# Mutating a nanobody against a DUF6678 family protein

The target was a DUF6678 family protein from Flavobacteriaceae, possibly a single domain of it, with this sequence: MTKKSELYQIRKKEIRDSRIKETRNFIRSKSFSSLMNNHKWFQIFELIEEQQSEFELKTVRSFEIRKADSILELEKSSILIDNSGEFIEFLELEQITLKNTSELKSELNNLNVDFYEESDKIKIRGYSK

The site combined a largely basic helix near the N-terminus with a hydrophobic patch on strands joined by a short loop.

The starting nanobody was: DVQLVESGGGSVQAGGSLRLSCAASGKTSSINFMGWFRQAPGKEREGVAAGIVGHDKTYYADSVKGRFTVSLDNAENTVYLQMNSLKPEDTALYYCAAIVIPPGHVGKPEYQDYWGQGTQVTVSS

The predicted pose of the binder on its target:
Amino acid sequence: MTKKSELYQIRKKEIRDSRIKETRNFIRSKSFSSLMNNHKWFQIFELIEEQQSEFELKTVRSFEIRKADSILELEKSSILIDNSGEFIEFLELEQITLKNTSELKSELNNLNVDFYEESDKIKIRGYSK
Amino acid sequence: DVQLVESGGGSVQAGGSLRLSCAASGKTSSINFMGWFRQAPGKEREGVAAGIVGHDKTYYADSVKGRFTVSLDNAENTVYLQMNSLKPEDTALYYCAAIVIPPGHVGKPEYQDYWGQGTQVTVSS
């Protein structure tokens, strides 16, 4: 039991390290520039937890649009969880899409977060392409 | 370390109900997720339901949605699985699992940090 549990934890760490490395390599290969850091992402998720029940996200290595619940973050970590139960590193976030409200825009301006408006939606990008 | 102990398994007729419990002990303050998996004879272990410690968010396999309910008692470090409208296809060894260290996926066996010993659920037709 204990030895088996240790093996699972080692494999889990290896999977995470590999995923982070692949993501960084992908970003480098595309010459993407980061627009965000973990602290600013954390501030945004704290802000939308009060205002938005659900949002959409896209990761840099996938075309899939995912839904996530704004309540979910792990304290002092750089991870959120989408509605399928998958952990997503903040460094993987290409874009999130939120409901457009004047309150949200005011708070994003206070945080110096750049955003794009599309009708009833606001988009926040983690990278410039 | 964390220890997980399941209870509440047993035999029931189709359409019946069972309630599973899983108590966590040890360094439980580090647990982020607790959930349930099952393994039927000849099949791979699959995710059933999971909850996030400290939040109201839950996750379910499609095959159990609407019939099973997972809940967490954070004060007792215990996760429950209420199983209603049981079918013979639900017959399996049910395992409690927990995630301490990200990354992961709450429904995939390879991402769980700790496992219980399992409790048998048998549903007869």

Numbering is sequential along each chain, not by an antibody scheme. The target's helix presented Tyr8, Gln9, Lys12, Ile15 and Arg16, while Ile79, Ile81 and Phe87 formed the patch, with Leu74 nearby. The binder's CDR3 spanned helix and strands, CDR1 lay against the patch, and CDR2 reached the target's Asp69 and Asn83. All structures and effects on binding here were computed rather than measured, so they may be mistaken. Each step was compared with the working design, the best sequence up to that point.

## Step 1: P102D

P102D scored below the starting design and was dropped. Pro102 in CDR3 had rested on the target's Ile79 and Phe87, whereas the aspartate variant could not be placed reliably. A charge probably suited that hydrophobic patch poorly, and the loop may have missed proline's rigidity.

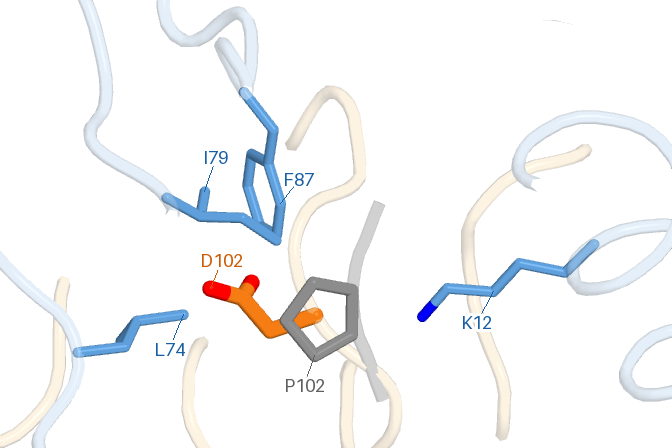
P102D laid onto the earlier pose near target Ile79 and Phe87, with the old side chain gray, the new one orange and target residues blue. These views use one predicted model apiece and draw its polar contacts as dashes; the description keeps to bonds found in a majority of the models.

## Step 2: N32K/F33M

The CDR1 pair N32K/F33M was computed to be favorable and gave the new working design. Lys32 kept the asparagine's contact with target Leu74 and also reached Leu72, plausibly through its longer aliphatic stem. Binder Phe33 had lain against the target's Leu74, Ile81 and Phe87, but Met33 found no consistent partner. The contacts thus did not clearly explain the gain, and neither mutation could be credited alone.

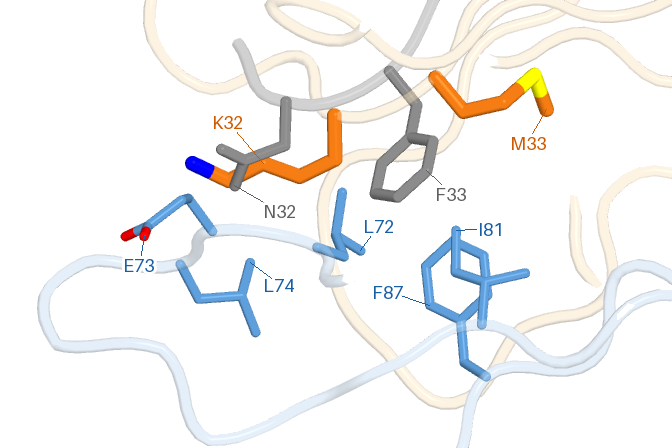
N32K/F33M beside target Leu72, Leu74, Ile81 and Phe87.

## Step 3: V106Q

V106Q scored far below the working design. Val106 in CDR3 had sat against target Gly85, with a hydrogen bond joining their backbones, and glutamine left the binding mode uncertain. Valine's branched side chain favors an extended backbone, so it may have supported this pairing better than a long, polar one.

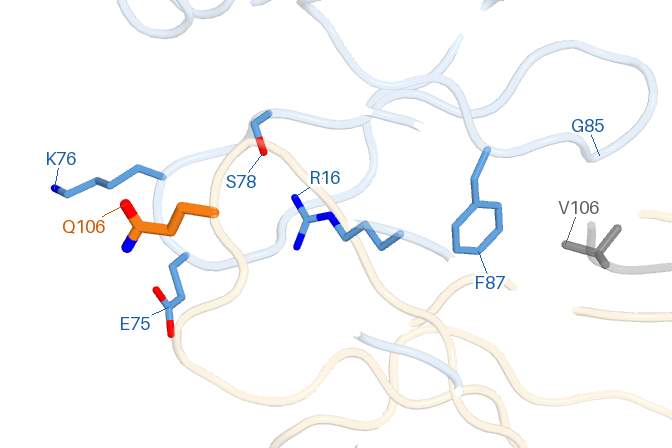
V106Q laid onto the earlier pose, with target Arg16, Gly85 and Phe87.

## Step 4: I99V/G104M

Together, I99V/G104M were computed to be strongly unfavorable and were discarded. Both CDR3 residues had engaged target Phe87, Ile99 by packing and Gly104 through a hydrogen bond between backbones. No dependable complex emerged for the variant. Valine may have fallen short of the ring, or methionine may have crowded a spot suited to glycine, but the effects were not separated.

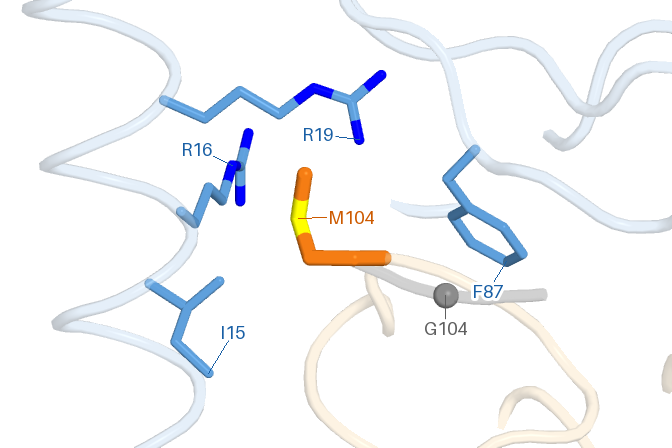
G104M among target Ile15, Arg16, Arg19 and Phe87.

## Step 5: P103S

P103S scored far above the working design and was carried forward. In CDR3, Ser103 still lay against target Arg16, although the backbone hydrogen bond from this position to target Lys12 was gone. The gains appeared elsewhere: binder Met33 now met the target's Ile81 and Phe87, and binder His105 added packing against Ser84. Removing the proline ring perhaps let the loop relax and seat the binder more closely on the strands.

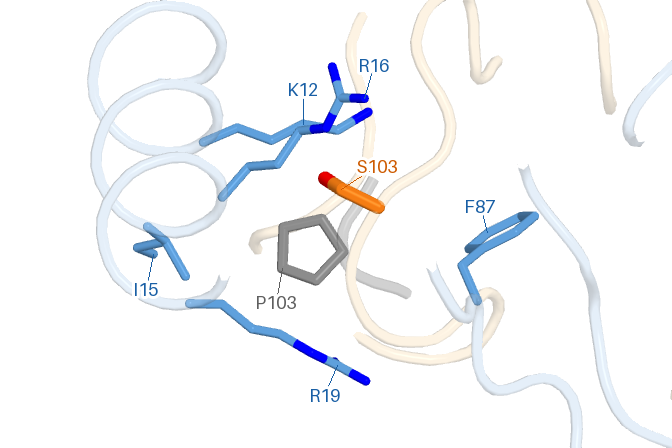
P103S with target Lys12, Arg16 and Phe87.

## Step 6: D113Y

The computed effect of D113Y was strongly unfavorable. Asp113 in CDR3 had formed a salt bridge with target Lys12, packed against it and Gln9, and hydrogen-bonded to Gln9 through its own backbone. The tyrosine variant had no well-defined position on the target. Losing the charge that complemented this basic helix was a likely cause, though bulk could also have mattered.

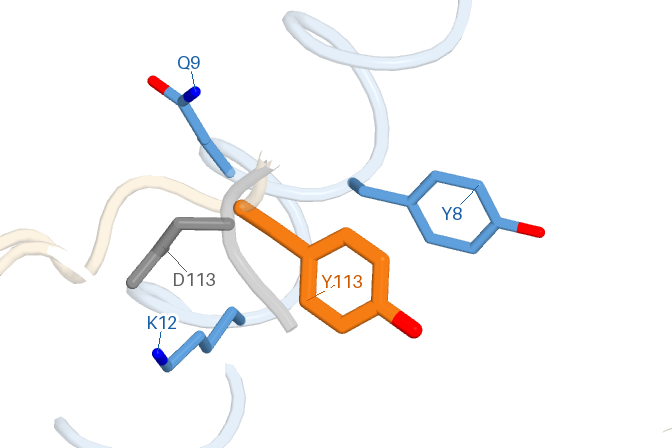
D113Y laid onto the earlier pose beside target Tyr8, Gln9 and Lys12.

## Step 7: H105S/Y114Q

With H105S/Y114Q, the binder scored far below the working design. In CDR3, His105 had lain along the target's Ser84, Gly85 and Glu86 and hydrogen-bonded to the Ser84 backbone, while Tyr114 had touched target Met1. The new complex was too uncertain to interpret. Serine was probably too short to replace the histidine, but the second mutation may have shared the blame.

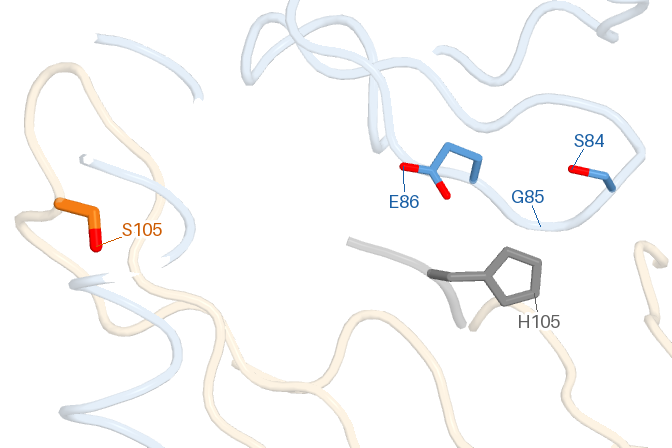
H105S laid onto the earlier pose along target Ser84, Gly85 and Glu86.

## Step 8: D113N

D113N was computed to be highly unfavorable, so the aspartate stayed. Asparagine has nearly the same shape but cannot form a salt bridge with target Lys12, and this variant also lacked a reliable placement. Taken with the tyrosine result, that pointed to negative charge as the important property of binder Asp113.

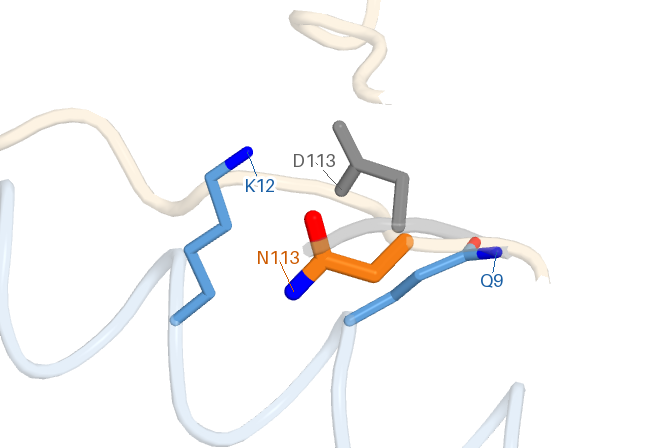
D113N laid onto the earlier pose near target Gln9 and Lys12.

## Step 9: H55S

H55S scored below the working design and was not kept. His55 in CDR2 had leaned on the target's Ile71 and Glu73, whereas serine made no lasting contact. The shorter side chain presumably could not span the gap that the ring had filled.

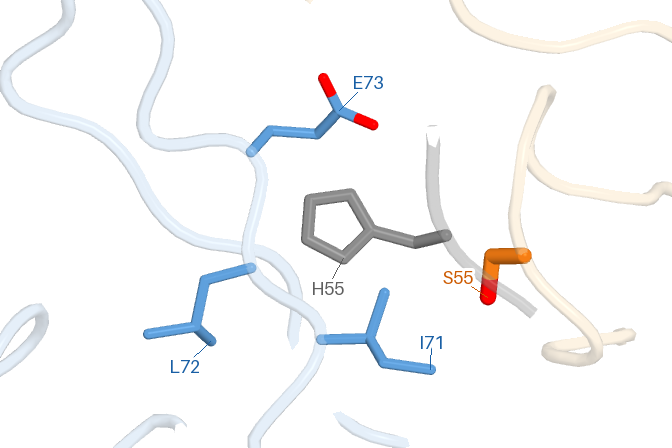
H55S opposite target Ile71, Leu72 and Glu73.

## Step 10: Y59N

Y59N came out as strongly unfavorable in the computation. Tyr59 in CDR2 had covered the target's Ile81, Asn83, Ser84 and Gly85 and hydrogen-bonded to the Asp82 backbone. Asparagine offered only a hydrogen bond to the Ser84 backbone. Binder Lys32 and Pro102 picked up contacts with target Leu74, but these apparently could not replace the broad aromatic surface.

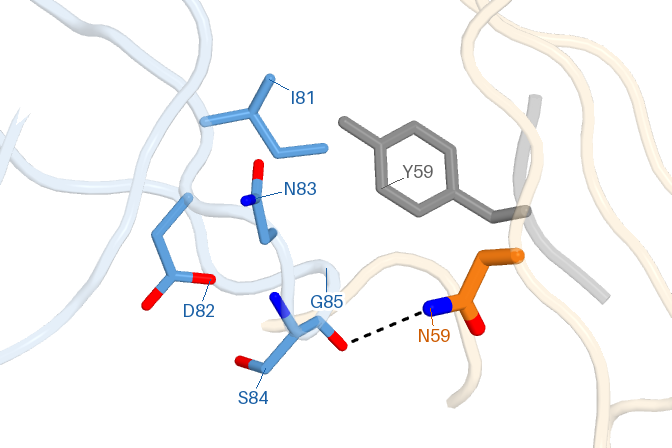
Y59N against the target stretch from Ile81 to Gly85.

## Step 11: Y59R

Y59R scored far below the working design, which kept its tyrosine. Arginine still packed against target Ile81, formed a salt bridge with Asp69, and hydrogen-bonded to Ser70 and the backbones of Ile81 and Asp82. The binder's Asp1 also gained contact with target Met1, and its Ile101 with Gln9 and Lys12.

However, the ring's packing from Asn83 to Gly85 disappeared, binder Lys57 lost its salt bridge to Asp69 and its hydrogen bond to Asn83, and binder Ser103 left Arg16. Arginine seemed to have taken its neighbor's partner and shifted the interface, so its new polar bonds came at the expense of existing ones.

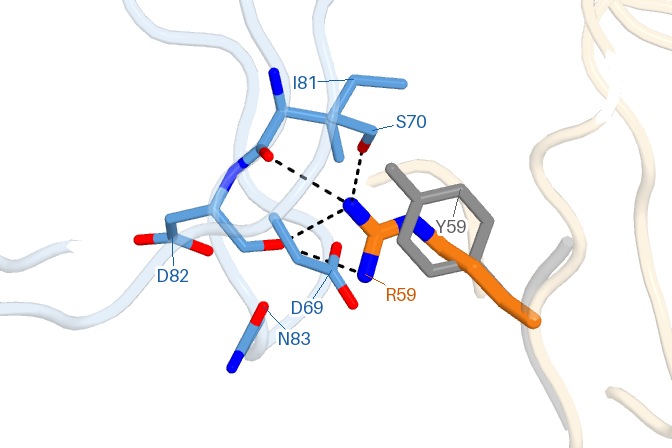
Y59R with the old binder laid onto the new pose, showing target Asp69, Ser70, Ile81, Asp82 and Asn83.

## Step 12: E110Y

E110Y was computed to be very unfavorable. Glu110 in CDR3 had only grazed target Lys12, yet with tyrosine no trustworthy arrangement was found. Direct contacts explained little here, though the glutamate may have attracted the basic helix from a distance.

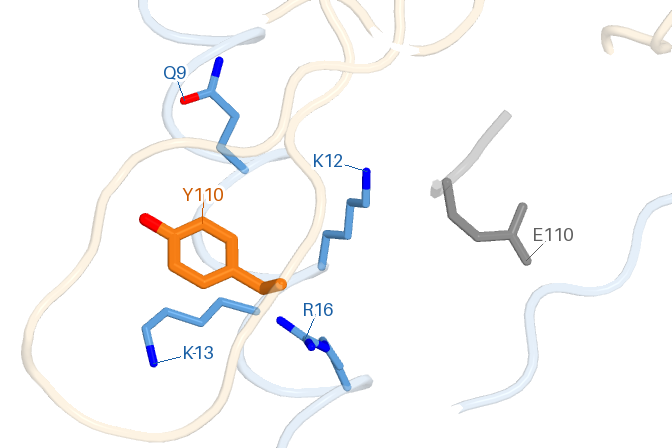
E110Y laid onto the earlier pose, facing target Gln9, Lys12, Lys13 and Arg16.

## Step 13: Y111F

Y111F scored above the working design and was adopted. Like the tyrosine, Phe111 in CDR3 rested on target Ile15 and hydrogen-bonded through its backbone to target Lys12. The unchanged contacts did not account for the gain. Possibly the ring was easier to bury without a hydroxyl that had no bonding partner on the target.

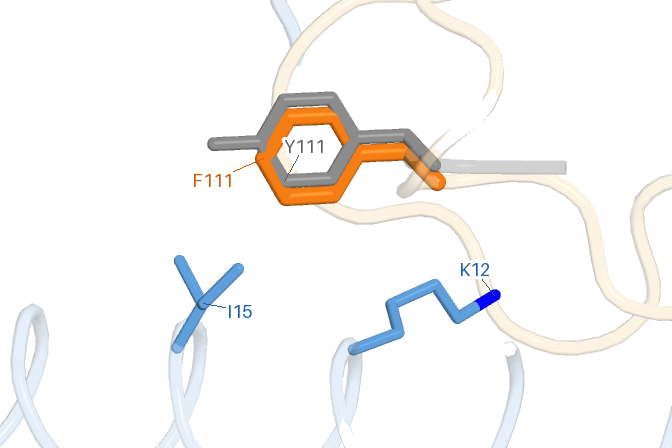
Y111F beside target Lys12 and Ile15.

## Step 14: K32F/Q112M

The combination K32F/Q112M was computed to be unfavorable and was set aside. By then Lys32 in CDR1 only brushed the target's Glu73, Leu74 and Ser77, and phenylalanine there packed against Leu74 and Phe87. But binder Met33 lost its hold on Ile81 and Phe87, and binder Ile52 parted from Ile71. In CDR3, Gln112 had skimmed target Tyr8 and Lys12, and methionine skimmed only Tyr8. The new ring may have displaced its neighbors, although it was never tested alone.

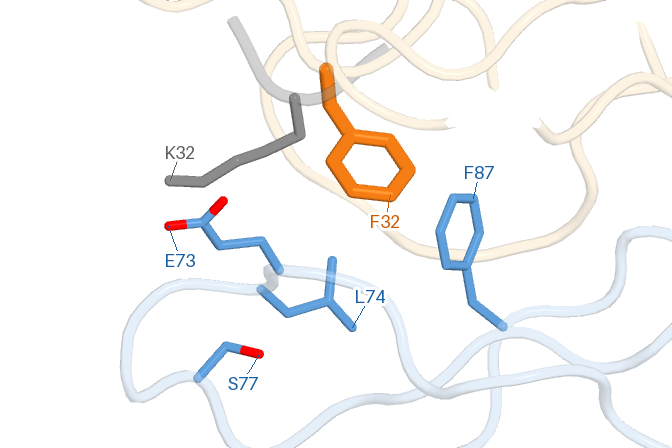
K32F among target Glu73, Leu74, Ser77 and Phe87.

## Step 15: P109E

P109E scored far below the working design. Pro109 had made only glancing contact with target Tyr8, too little to explain why the glutamate variant had no settled binding mode. The proline may instead have held CDR3 in shape. Extra negative charge in this loop was evidently no general advantage.

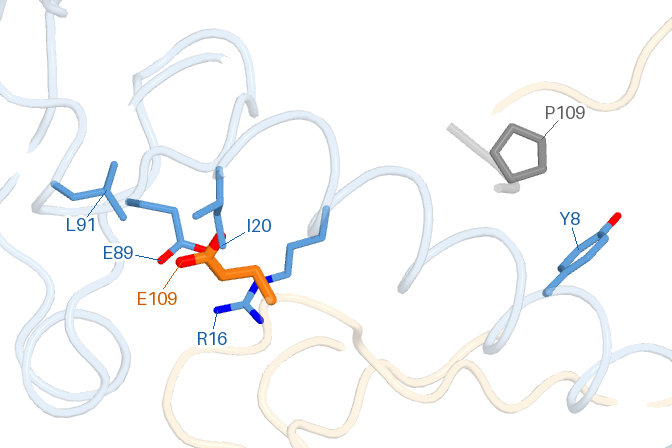
P109E laid onto the earlier pose, with target Tyr8, Arg16, Ile20, Glu89 and Leu91.

## Step 16: P102V/F111D

For P102V/F111D, the computed result was strongly unfavorable. Binder Val102 kept proline's contact with target Phe87 and added Ile79, while binder Ile101 gained contact with Gln9. Asp111 preserved the binder's backbone hydrogen bond to Lys12 but no longer covered target Ile15. That lost hydrophobic packing was a plausible cause, though removing Pro102 could also have loosened the loop.

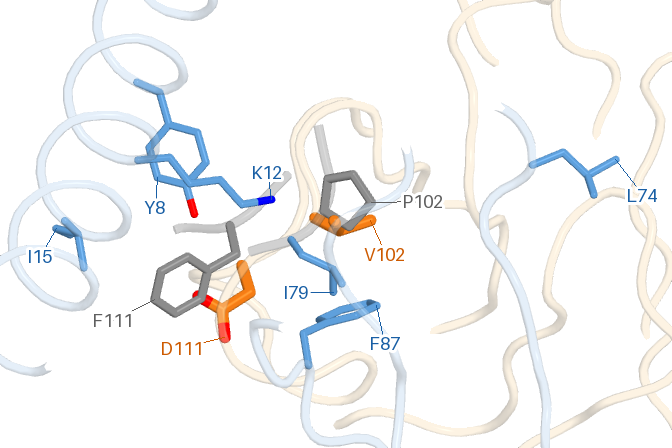
P102V/F111D with target Lys12, Ile15, Ile79 and Phe87.

## Step 17: V106A

The V106A variant scored far below the working design. Binder Val106 by then nestled against the target's Ile81, Gly85 and Phe87, still pairing with the Gly85 backbone. Alanine, which gave no convincing complex, probably left that space underfilled. Since glutamine had also fared badly, the position appeared to need both valine's size and its nonpolar, branched shape.

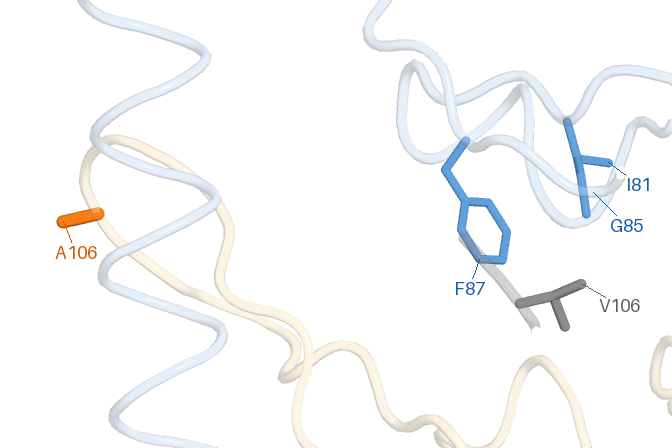
V106A laid onto the earlier pose against target Ile81, Gly85 and Phe87.

## Step 18: H105R

H105R was computed to be strongly unfavorable, and histidine was retained. Binder His105 had fitted along target Ser84 to Glu86 while bonding to the Ser84 backbone. Arginine could in principle pair with Glu86, but the variant could not be positioned with confidence. The compact ring and its hydrogen-bond geometry likely mattered more than charge.

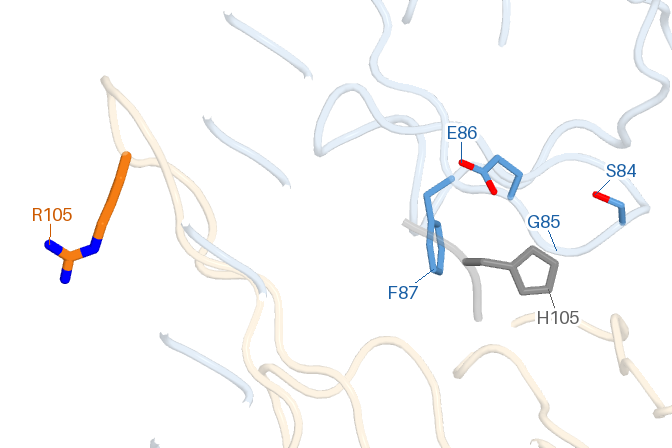
H105R laid onto the earlier pose beside target Ser84 to Phe87.

## The final design: N32K/F33M/P103S/Y111F

The best design was the one reached in step 13. It carried N32K/F33M/P103S/Y111F, scored far above the start and had a confidently predicted interface.

Its sequence was: DVQLVESGGGSVQAGGSLRLSCAASGKTSSIKMMGWFRQAPGKEREGVAAGIVGHDKTYYADSVKGRFTVSLDNAENTVYLQMNSLKPEDTALYYCAAIVIPSGHVGKPEFQDYWGQGTQVTVSS

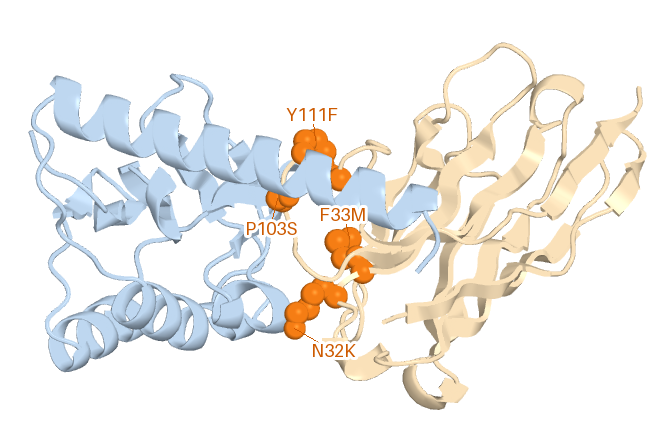
The whole final complex, with the target pale blue, the binder pale orange and the side chains that differ from the start as orange spheres.

## What this target wanted from a binder

On the target's strands, the predictions favored a closely fitted CDR3. The binder's Gly104 and Val106 paired with the backbones of Phe87 and Gly85, its Ile99 and Pro102 supplied nonpolar packing on Phe87, and its His105 laid a compact, hydrogen-bonding ring beside Ser84. In CDR2, they favored tyrosine at 59 and histidine at 55, with Lys57 left free to pair with target Asp69. In CDR1, Lys32 and Met33 were favored as a pair.

On the target's helix, predicted binding was best with a negative charge at binder position 113 facing Lys12, glutamate at 110, and a plain aromatic ring at 111 over Ile15. The binder's prolines had to be judged individually: serine was much preferred at 103, whereas every variant that replaced Pro102 or Pro109 lost ground.

The predictions argued against removing the binder's acidic side chains at 110 and 113, placing a charge at 102, trimming Val106 or making it polar, and exchanging the rings at 55, 59 and 105 for small or flexible side chains. They also disfavored variants that won new contacts while neighboring binder residues lost theirs.